# Fitting a minibinder to a Streptomyces YjbH domain-containing protein

Let's begin with the surface our binder covers. The target, a YjbH domain-containing protein from Streptomyces, offers a face of strands where histidines lie beside tyrosines and a leucine. A helix adds an arginine, and the tail is rich in leucine and proline.

Here is the target: MYLVHIHLRSPANGEALTRDIAAVVMAAGLEAGLEHVTVHTGGIPCPVIGIYVRAATLRAAEALAKEIWSRASATDRRLSRWVPLRIEVPLLVPPEWLT

And here is our starting binder, 92 residues long: MAKSEEEIEEDIDELVDLFFAFMQRQGIKVTPKGFKAMKQEIRAYYLKNPKKFEPLLREYRRQYGSGVPSFSSSAYAPFLAELLPEFLKRIQ

Folding the sequences together gives this model.
């Protein structure tokens, strides 16, 4: 499995993203191998959607996340106002003491 | 000061995200079965002492907003030395 982050830009009207959109995204990804969706509203300047998906490669996981977001935003007007800035597998830099 | 159910679930989701992102960075593949076990373990550990995780979650959320997250902060060191090895045994 892979975790992919979708970094979103808020619409200009100051609308907040709510956690209930997780069900919309989950429905959009069920047939694509989506296992779990998380909504991270605490991010500054932008919220993050966590996409946990079955895929063979990192590139395949990122492509599936793009497809899932496209379907979700096409079916729910709240999501269509949120612009994806980045769709990427998060690769955290290791702590200095581990290297 | 009591956390709502929604706040608790957000904290657990953030911890799951942190652990999974670190395992991906290390090249460790997680199966769907391993992921289910990992979520259960993280939930159980969080609920035993939620305040223990506040410095860790604060740092991770701060790094989300600033770009590429880094584990160079001392807030992560005890967590990575103790918690990560235990979870890796359970999910592999």
């Amino acid at each position: 499995m892979y975790l992919v982050h979708i970094h979103l830009r808020s619409p200009a009207n100051g609308e907040a993203l709510t956690r209930d959109i997780a069900a919309v995204v989950m429905a959009a990804g069920l047939e694509a191998g989506l296992e779990h969706v998380t909504v991270h509203t605490g991010g500054i300047p932008c919220p993050v959607i966590g996409i946990y998906v079955r895929a063979a490669t990192l590139r395949a996981a990122e492509a599936l996340a793009k497809e899932i977001w496209s379907r979700a935003s096409a079916t729910d007007r709240r999501l269509s106002r949120w612009v994806p800035l980045r769709i990427e597998v998060p690769l955290l830099v290791p702590p200095e003491w581990l290297t | 000061m009591a956390k709502s159910e929604e706040e608790i679930e957000e904290d657990i989701d953030e911890l799951v995200d942190l652990f999974f992102a670190f395992m991906q960075r290390q090249g460790i593949k997680v199966t769907p079965k391993g992921f289910k076990a990992m979520k259960q373990e993280i939930r159980a550990y969080y609920l035993k002492n939620p305040k223990k995780f506040e410095p860790l979650l604060r740092e991770y959320r701060r790094q989300y907003g600033s770009g590429v997250p880094s584990f160079s902060s001392s807030a992560y060191a005890p967590f990575l030395a103790e918690l990560l090895p235990e979870f890796l045994k359970r999910i592999q």

Every structure and every change in binding I describe is a prediction, with no measurement behind it. Each mutant is made from the best binder so far, the working design, and the mutations are always in the binder.

## Asp13→Glu, Val16→Glu, Gln24→Asp

After these mutations, the binder is predicted to bind far more loosely. In the starting first helix, Asp13 forms a salt bridge with target Arg19, Val16 rests on target Tyr52, and Gln24 hydrogen-bonds to the backbone of target Leu3. The mutant has no reliable placement. Added charge beside nonpolar side chains may be the trouble, but we can't single out a mutation.

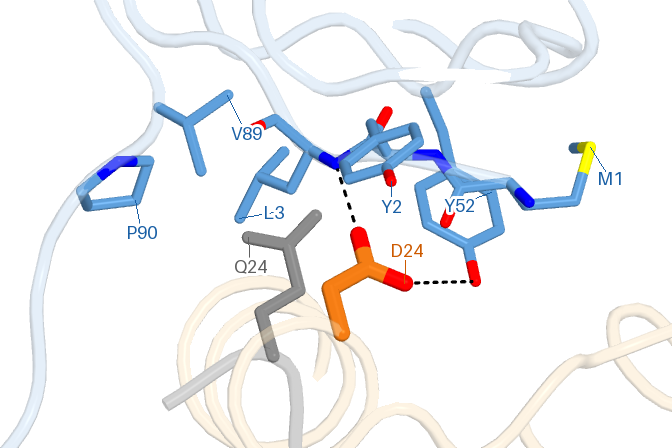
Gln24→Asp near target Tyr2 and Leu3, with the old side chain gray, the new one orange and target residues blue. Throughout, dashed lines are the polar contacts of just the one model drawn; a bond that most other predictions lack is treated as absent in the text.

## Phe20→Lys, Ala21→Gln

With this pair, predicted binding deteriorates sharply. Phe20 nestles among target Met1, Tyr2, Leu3 and Tyr52, while Ala21 meets target Pro90 and Leu92. No dependable complex emerges, plausibly because polar side chains are costly to bury on these greasy patches.

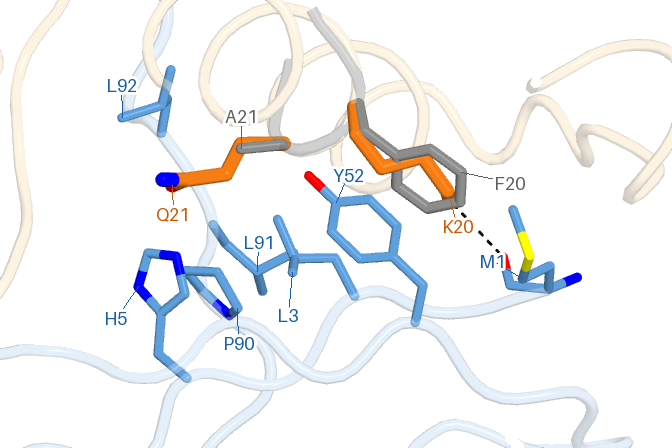
Phe20→Lys and Ala21→Gln beside target Leu3, Tyr52, Pro90 and Leu92.

## Glu6→Ser, Phe22→Leu, Leu80→Ile

Against the working design, this trio roughly ties on predicted binding, so we don't keep it. Glu6 has only a glancing contact to lose. Position 22 trades target Leu98 for Leu92, and Ile80 leans on target Trp97 as leucine does. These hydrophobic contacts appear to tolerate a change of shape.

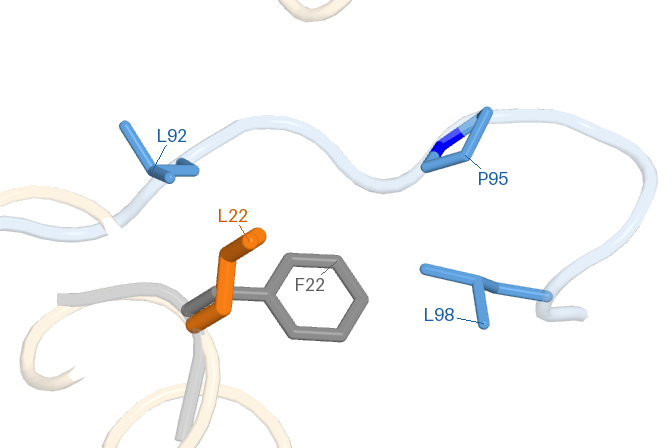
Phe22→Leu with target Leu92, Pro95 and Leu98.

## Phe71→Tyr, Pro85→Lys

These mutations, placed in the working design, leave predicted binding about where it is, and are set aside. In the binder's long loop, Tyr71 stays against target Leu92 but gives up target Pro95 and a backbone hydrogen bond with target Val93. Position 85 makes no lasting contact either way. Gains elsewhere, including a salt bridge from binder Glu10 to target Arg19, may compensate.

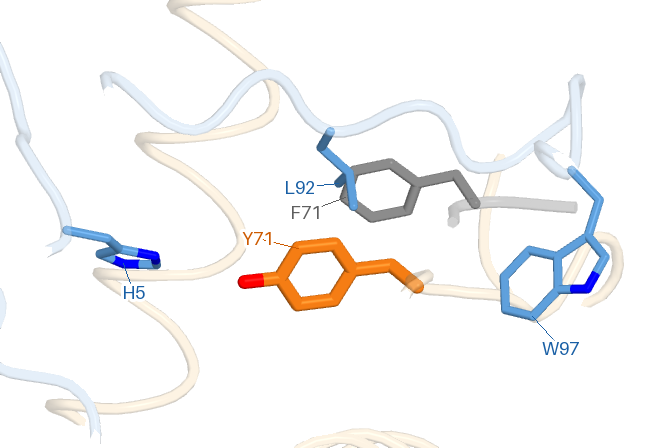
Phe71→Tyr near target Leu92 and Trp97, with the old binder laid onto the new pose.

## Lys29→Glu, Phe35→Asp, Ala77→Met

After these changes, the binder is expected to hold on much more weakly, and its position becomes uncertain. Lys29 and Ala77 only graze the target, whereas Phe35, in the second helix, presses against target Met1, His36 and Tyr52. Replacing that ring with a small acid is my leading suspect.

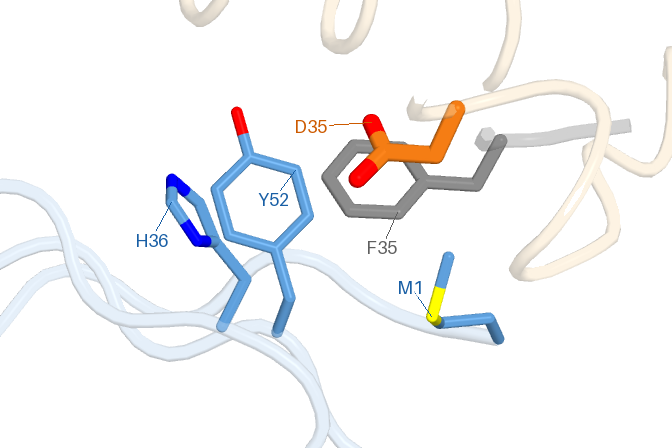
Phe35→Asp facing target Met1, His36 and Tyr52.

## Asp13→Gln, Asp17→Val, Ser72→Phe

With this set, modelled binding falls far below the working design's, leaving no trustworthy complex to inspect. Ser72 is peripheral, but Asp17 hydrogen-bonds to target His5 and His40. Valine's side chain cannot do that, and neutral Gln13 cannot keep the salt bridge to target Arg19. Either loss could matter.

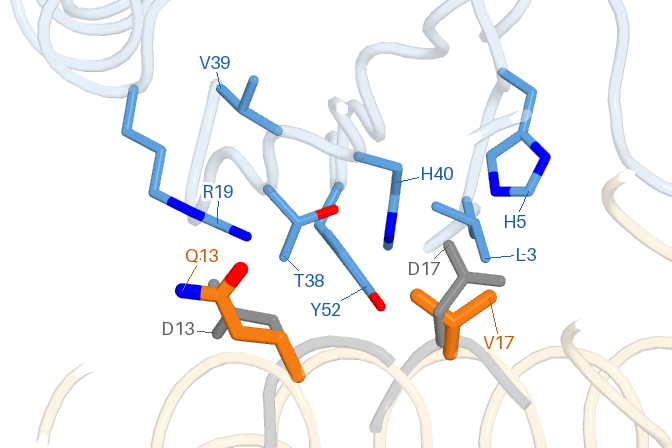
Asp17→Val and Asp13→Gln opposite target His5, Arg19 and His40.

## Glu14→Lys, Phe20→Leu

Against the working design, this pair loses heavily on computed binding. Glu14 hydrogen-bonds to target His40, and lysine reverses its charge. Leucine keeps position 20 hydrophobic, but may fill the space by target Tyr52 less well than a ring. Without a credible bound structure, both explanations stay open.

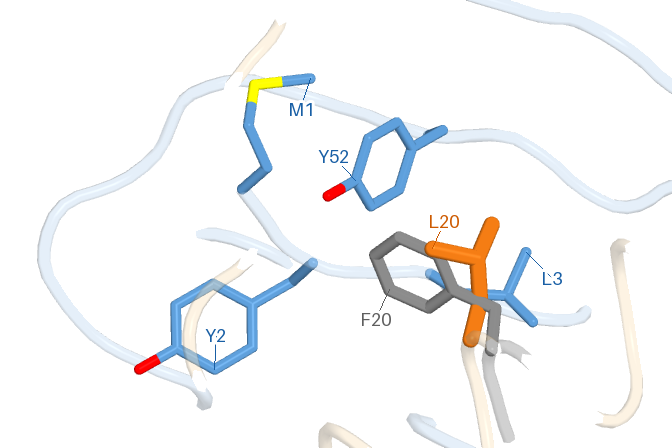
Phe20→Leu among target Met1, Tyr2, Leu3 and Tyr52.

## Asp17→Tyr, Phe20→Val

Putting these into the working design shifts predicted binding very unfavorably, and the binder finds no convincing seat. A bulky ring replaces the compact acid at the target's histidines, while position 20 shrinks. I would infer crowding at one site, a gap at the other, or both.

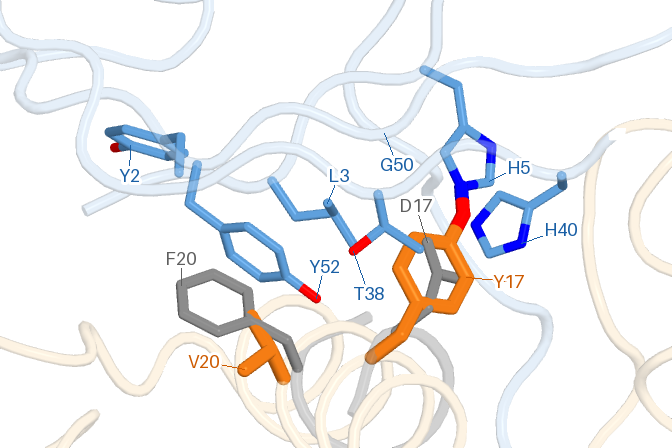
Asp17→Tyr and Phe20→Val over target Leu3, His5, His40 and Tyr52.

## Asp17→Leu, Lys29→Val

After these two mutations, modelled binding is far looser, again with no reliable placement. Leucine is shaped roughly like aspartate but cannot hydrogen-bond to the target's histidines through its side chain. Since Lys29 hardly reaches the target, this suggests that polarity matters at position 17.

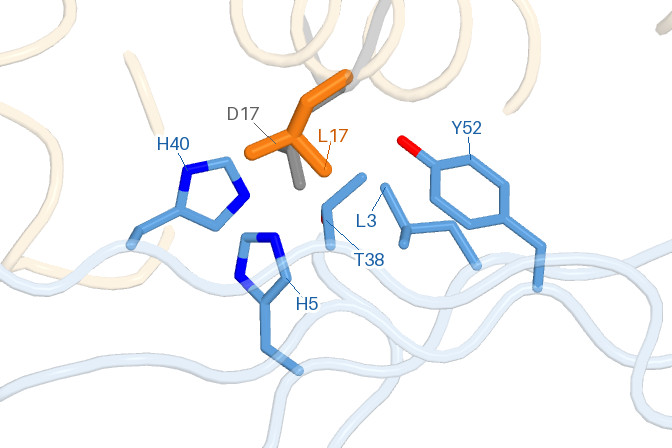
Asp17→Leu beside target His5, Thr38, His40 and Tyr52.

## Glu14→Val, Val68→Ile

With this pair, predicted binding improves, and both mutations enter the working design. Val14 still lies against target His40, without glutamate's hydrogen bond, and position 68 remains marginal in the loop.

Notice that the binder shifts. Its Asp13 gains a hydrogen bond to the backbone of target Val39, and its Asp17 gains one to target Thr38, while its Val30 and Pro32 loosen their hold on target Met1. Perhaps the shorter valine lets the helix settle differently, though neither mutation is tested alone.

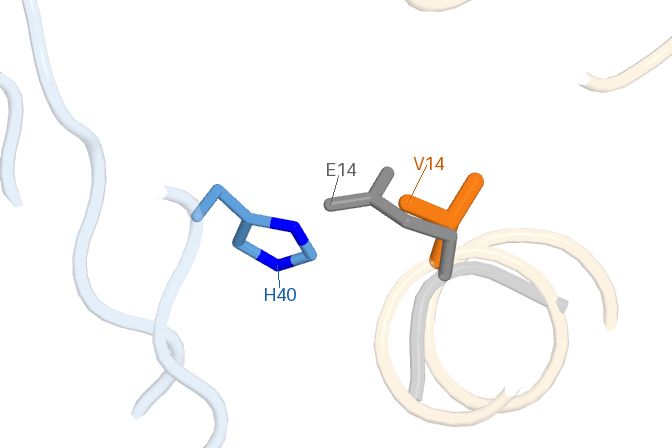
Glu14→Val next to target His40.

## Leu18→Ile, Gly67→Gln, Pro69→Trp

Against the new working design, this trio wins on predicted binding, and we carry all three forward. Beforehand, each position merely brushes the target. Now Ile18 has no steady contact, but the loop engages. Gln67 lies along target Glu88 and Leu91 and hydrogen-bonds to the backbone of target Val89. Trp69 covers target His5, Pro90 and Leu92. Both pair their backbones with target Leu91, and Trp69 also pairs with target Val93.

The binder shifts again, and its Gln24 lets go of target Leu3. A broad ring on the hydrophobic tail, supported by strand-like pairing, plausibly outweighs that loss.

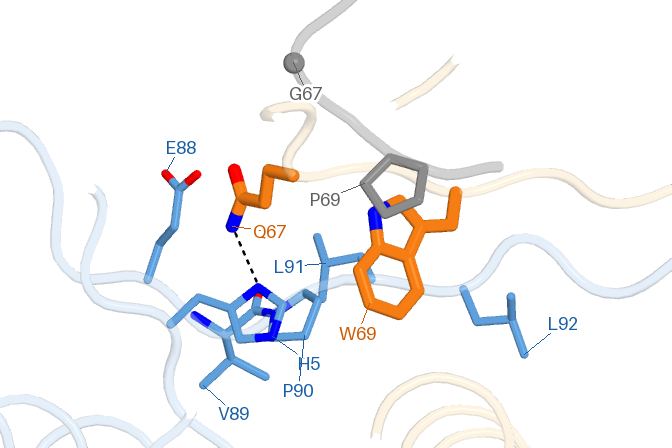
Pro69→Trp and Gly67→Gln along target His5 and Glu88 through Leu92, with the old binder laid onto the new pose.

## Val30→Ile, Arg61→Asn, Tyr64→Gly

Placed in the working design, these mutations shift computed binding unfavorably. Positions 30 and 61 have little or no contact. Tyr64, however, tucks against target Gly42 and Gly43 and hydrogen-bonds to the target backbone at His40, Cys46 and Val48. Glycine offers only a backbone bond with target Ile44, and binder Gln67 loses part of its grip. The tyrosine may therefore help anchor the loop.

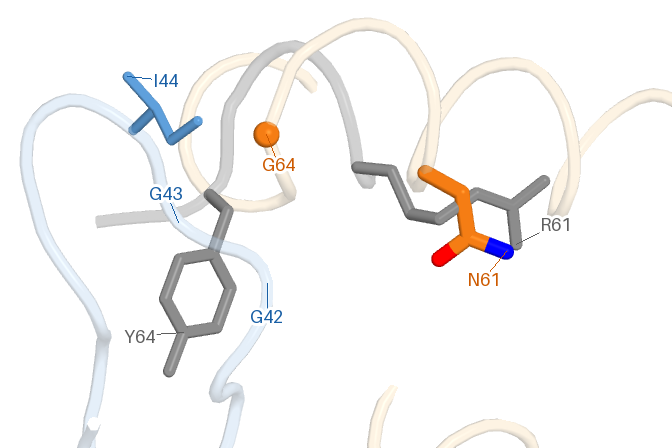
Tyr64→Gly and Arg61→Asn near target Gly42, Gly43 and Ile44, with the old binder laid onto the new pose.

## Pro32→Asp, Ser70→Tyr, Phe71→Ile

After these changes, the binder is predicted to bind more loosely. The loop looks comfortable, with Tyr70 meeting target Val93 and Ile71 retaining target Leu92. But where Pro32 rests on target Glu35, aspartate brings like charges together. That repulsion may cost more than its new salt bridge to target Arg54 returns.

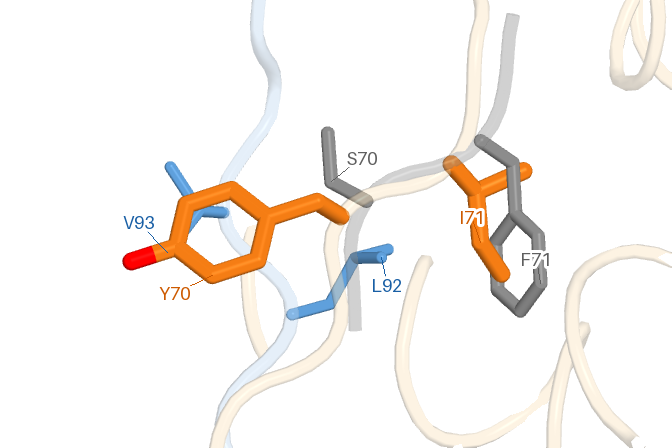
Phe71→Ile and Ser70→Tyr with target Leu92 and Val93.

## Glu6→Asp, Glu9→Lys, Gly65→Asn

With these three, expected binding deteriorates. Asp6 stays on target Arg19, but Lys9 loses a backbone hydrogen bond to that arginine. In the loop, Asn65 lacks glycine's backbone bond to target Arg86, and binder Gln67 releases target Glu88 and Val89. The loop may need glycine's flexibility, or the charge reversal may be responsible.

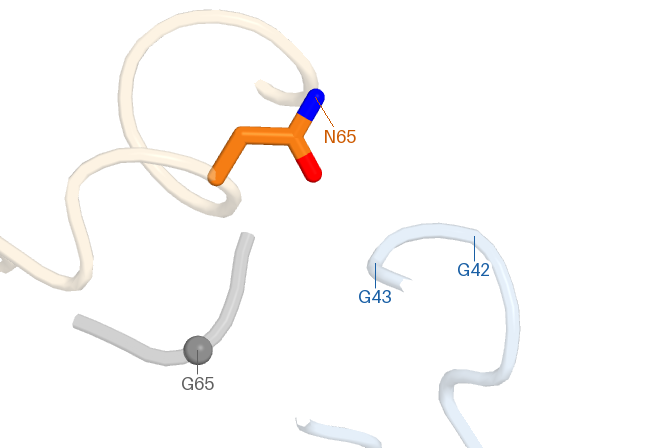
Gly65→Asn by target Gly42 and Gly43, with the old binder laid onto the new pose.

## Glu6→Leu, Glu9→Arg, Ile68→Phe

Against the working design, this set loses on modelled binding. Leu6 still touches target Arg19 but carries no negative charge, and Arg9 puts a positive one close to it. Phe68 loses what little contact isoleucine has. Poorer charge matching seems the simplest reading.

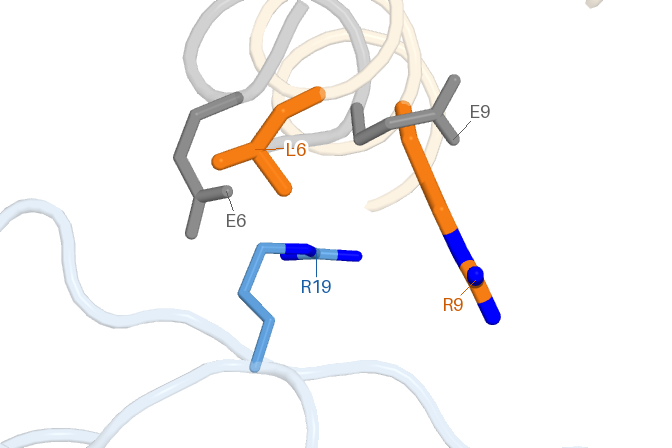
Glu9→Arg and Glu6→Leu around target Arg19.

## Asp17→Tyr, Ala21→Ile

Introduced into the working design, this pair shifts predicted binding steeply downward. By now Asp17 hydrogen-bonds to target His5, Thr38, His40 and Tyr52, and of those bonds tyrosine keeps only the one to His5. Ile21 gains contact with target Leu3 and Pro90, but the binder moves, and its Glu10 loses hydrogen bonds to target Thr41. Extra hydrophobic contact apparently cannot replace the polar network.

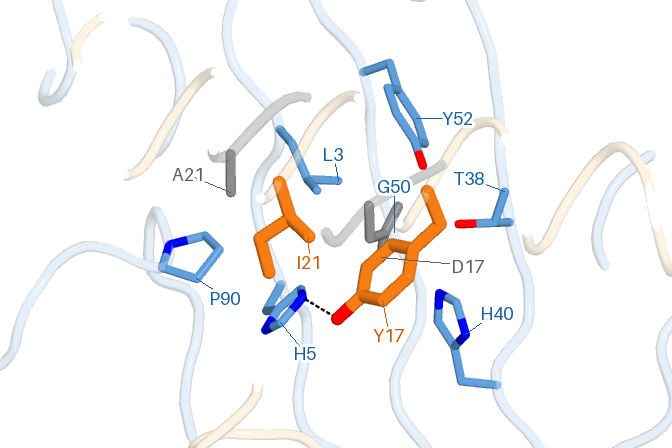
Asp17→Tyr and Ala21→Ile with target Leu3, His5, Thr38, His40, Tyr52 and Pro90.

## What this target wants from a binder

Our best design carries Glu14→Val, Leu18→Ile, Gly67→Gln, Val68→Ile and Pro69→Trp. It is predicted to bind far better than the start, with a confidently modelled interface.

Its sequence is: MAKSEEEIEEDIDVLVDIFFAFMQRQGIKVTPKGFKAMKQEIRAYYLKNPKKFEPLLREYRRQYGSQIWSFSSSAYAPFLAELLPEFLKRIQ

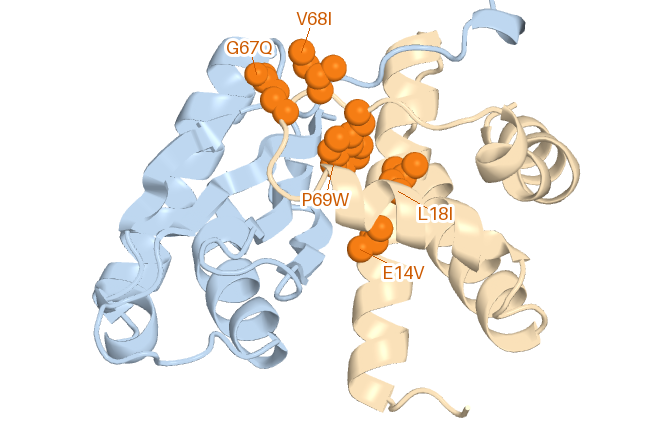
The whole final complex, with the target pale blue, the binder pale orange and side chains that differ from the start as orange spheres.

Because the mutations come in groups, the lessons about single positions are inferences. On the target's strands, the predictions favor a small hydrogen-bonding acid at binder position 17, with phenylalanines at 20 and 35 around target Met1 and Tyr52. Near target Arg19 they favor the binder's acidic Glu9 and Asp13, while a compact valine serves at 14.

In the binder's loop, they favor tyrosine at 64, glycine at 65, glutamine at 67 and tryptophan at 69, with the backbone paired along the target's tail. Binder positions 22, 71 and 80 seem more forgiving of similar side chains.

What should you avoid? The predictions argue against hydrophobic or bulky replacements for binder Asp17, against shrinking or charging the aromatic anchors, and against placing like charges beside target Arg19 or Glu35.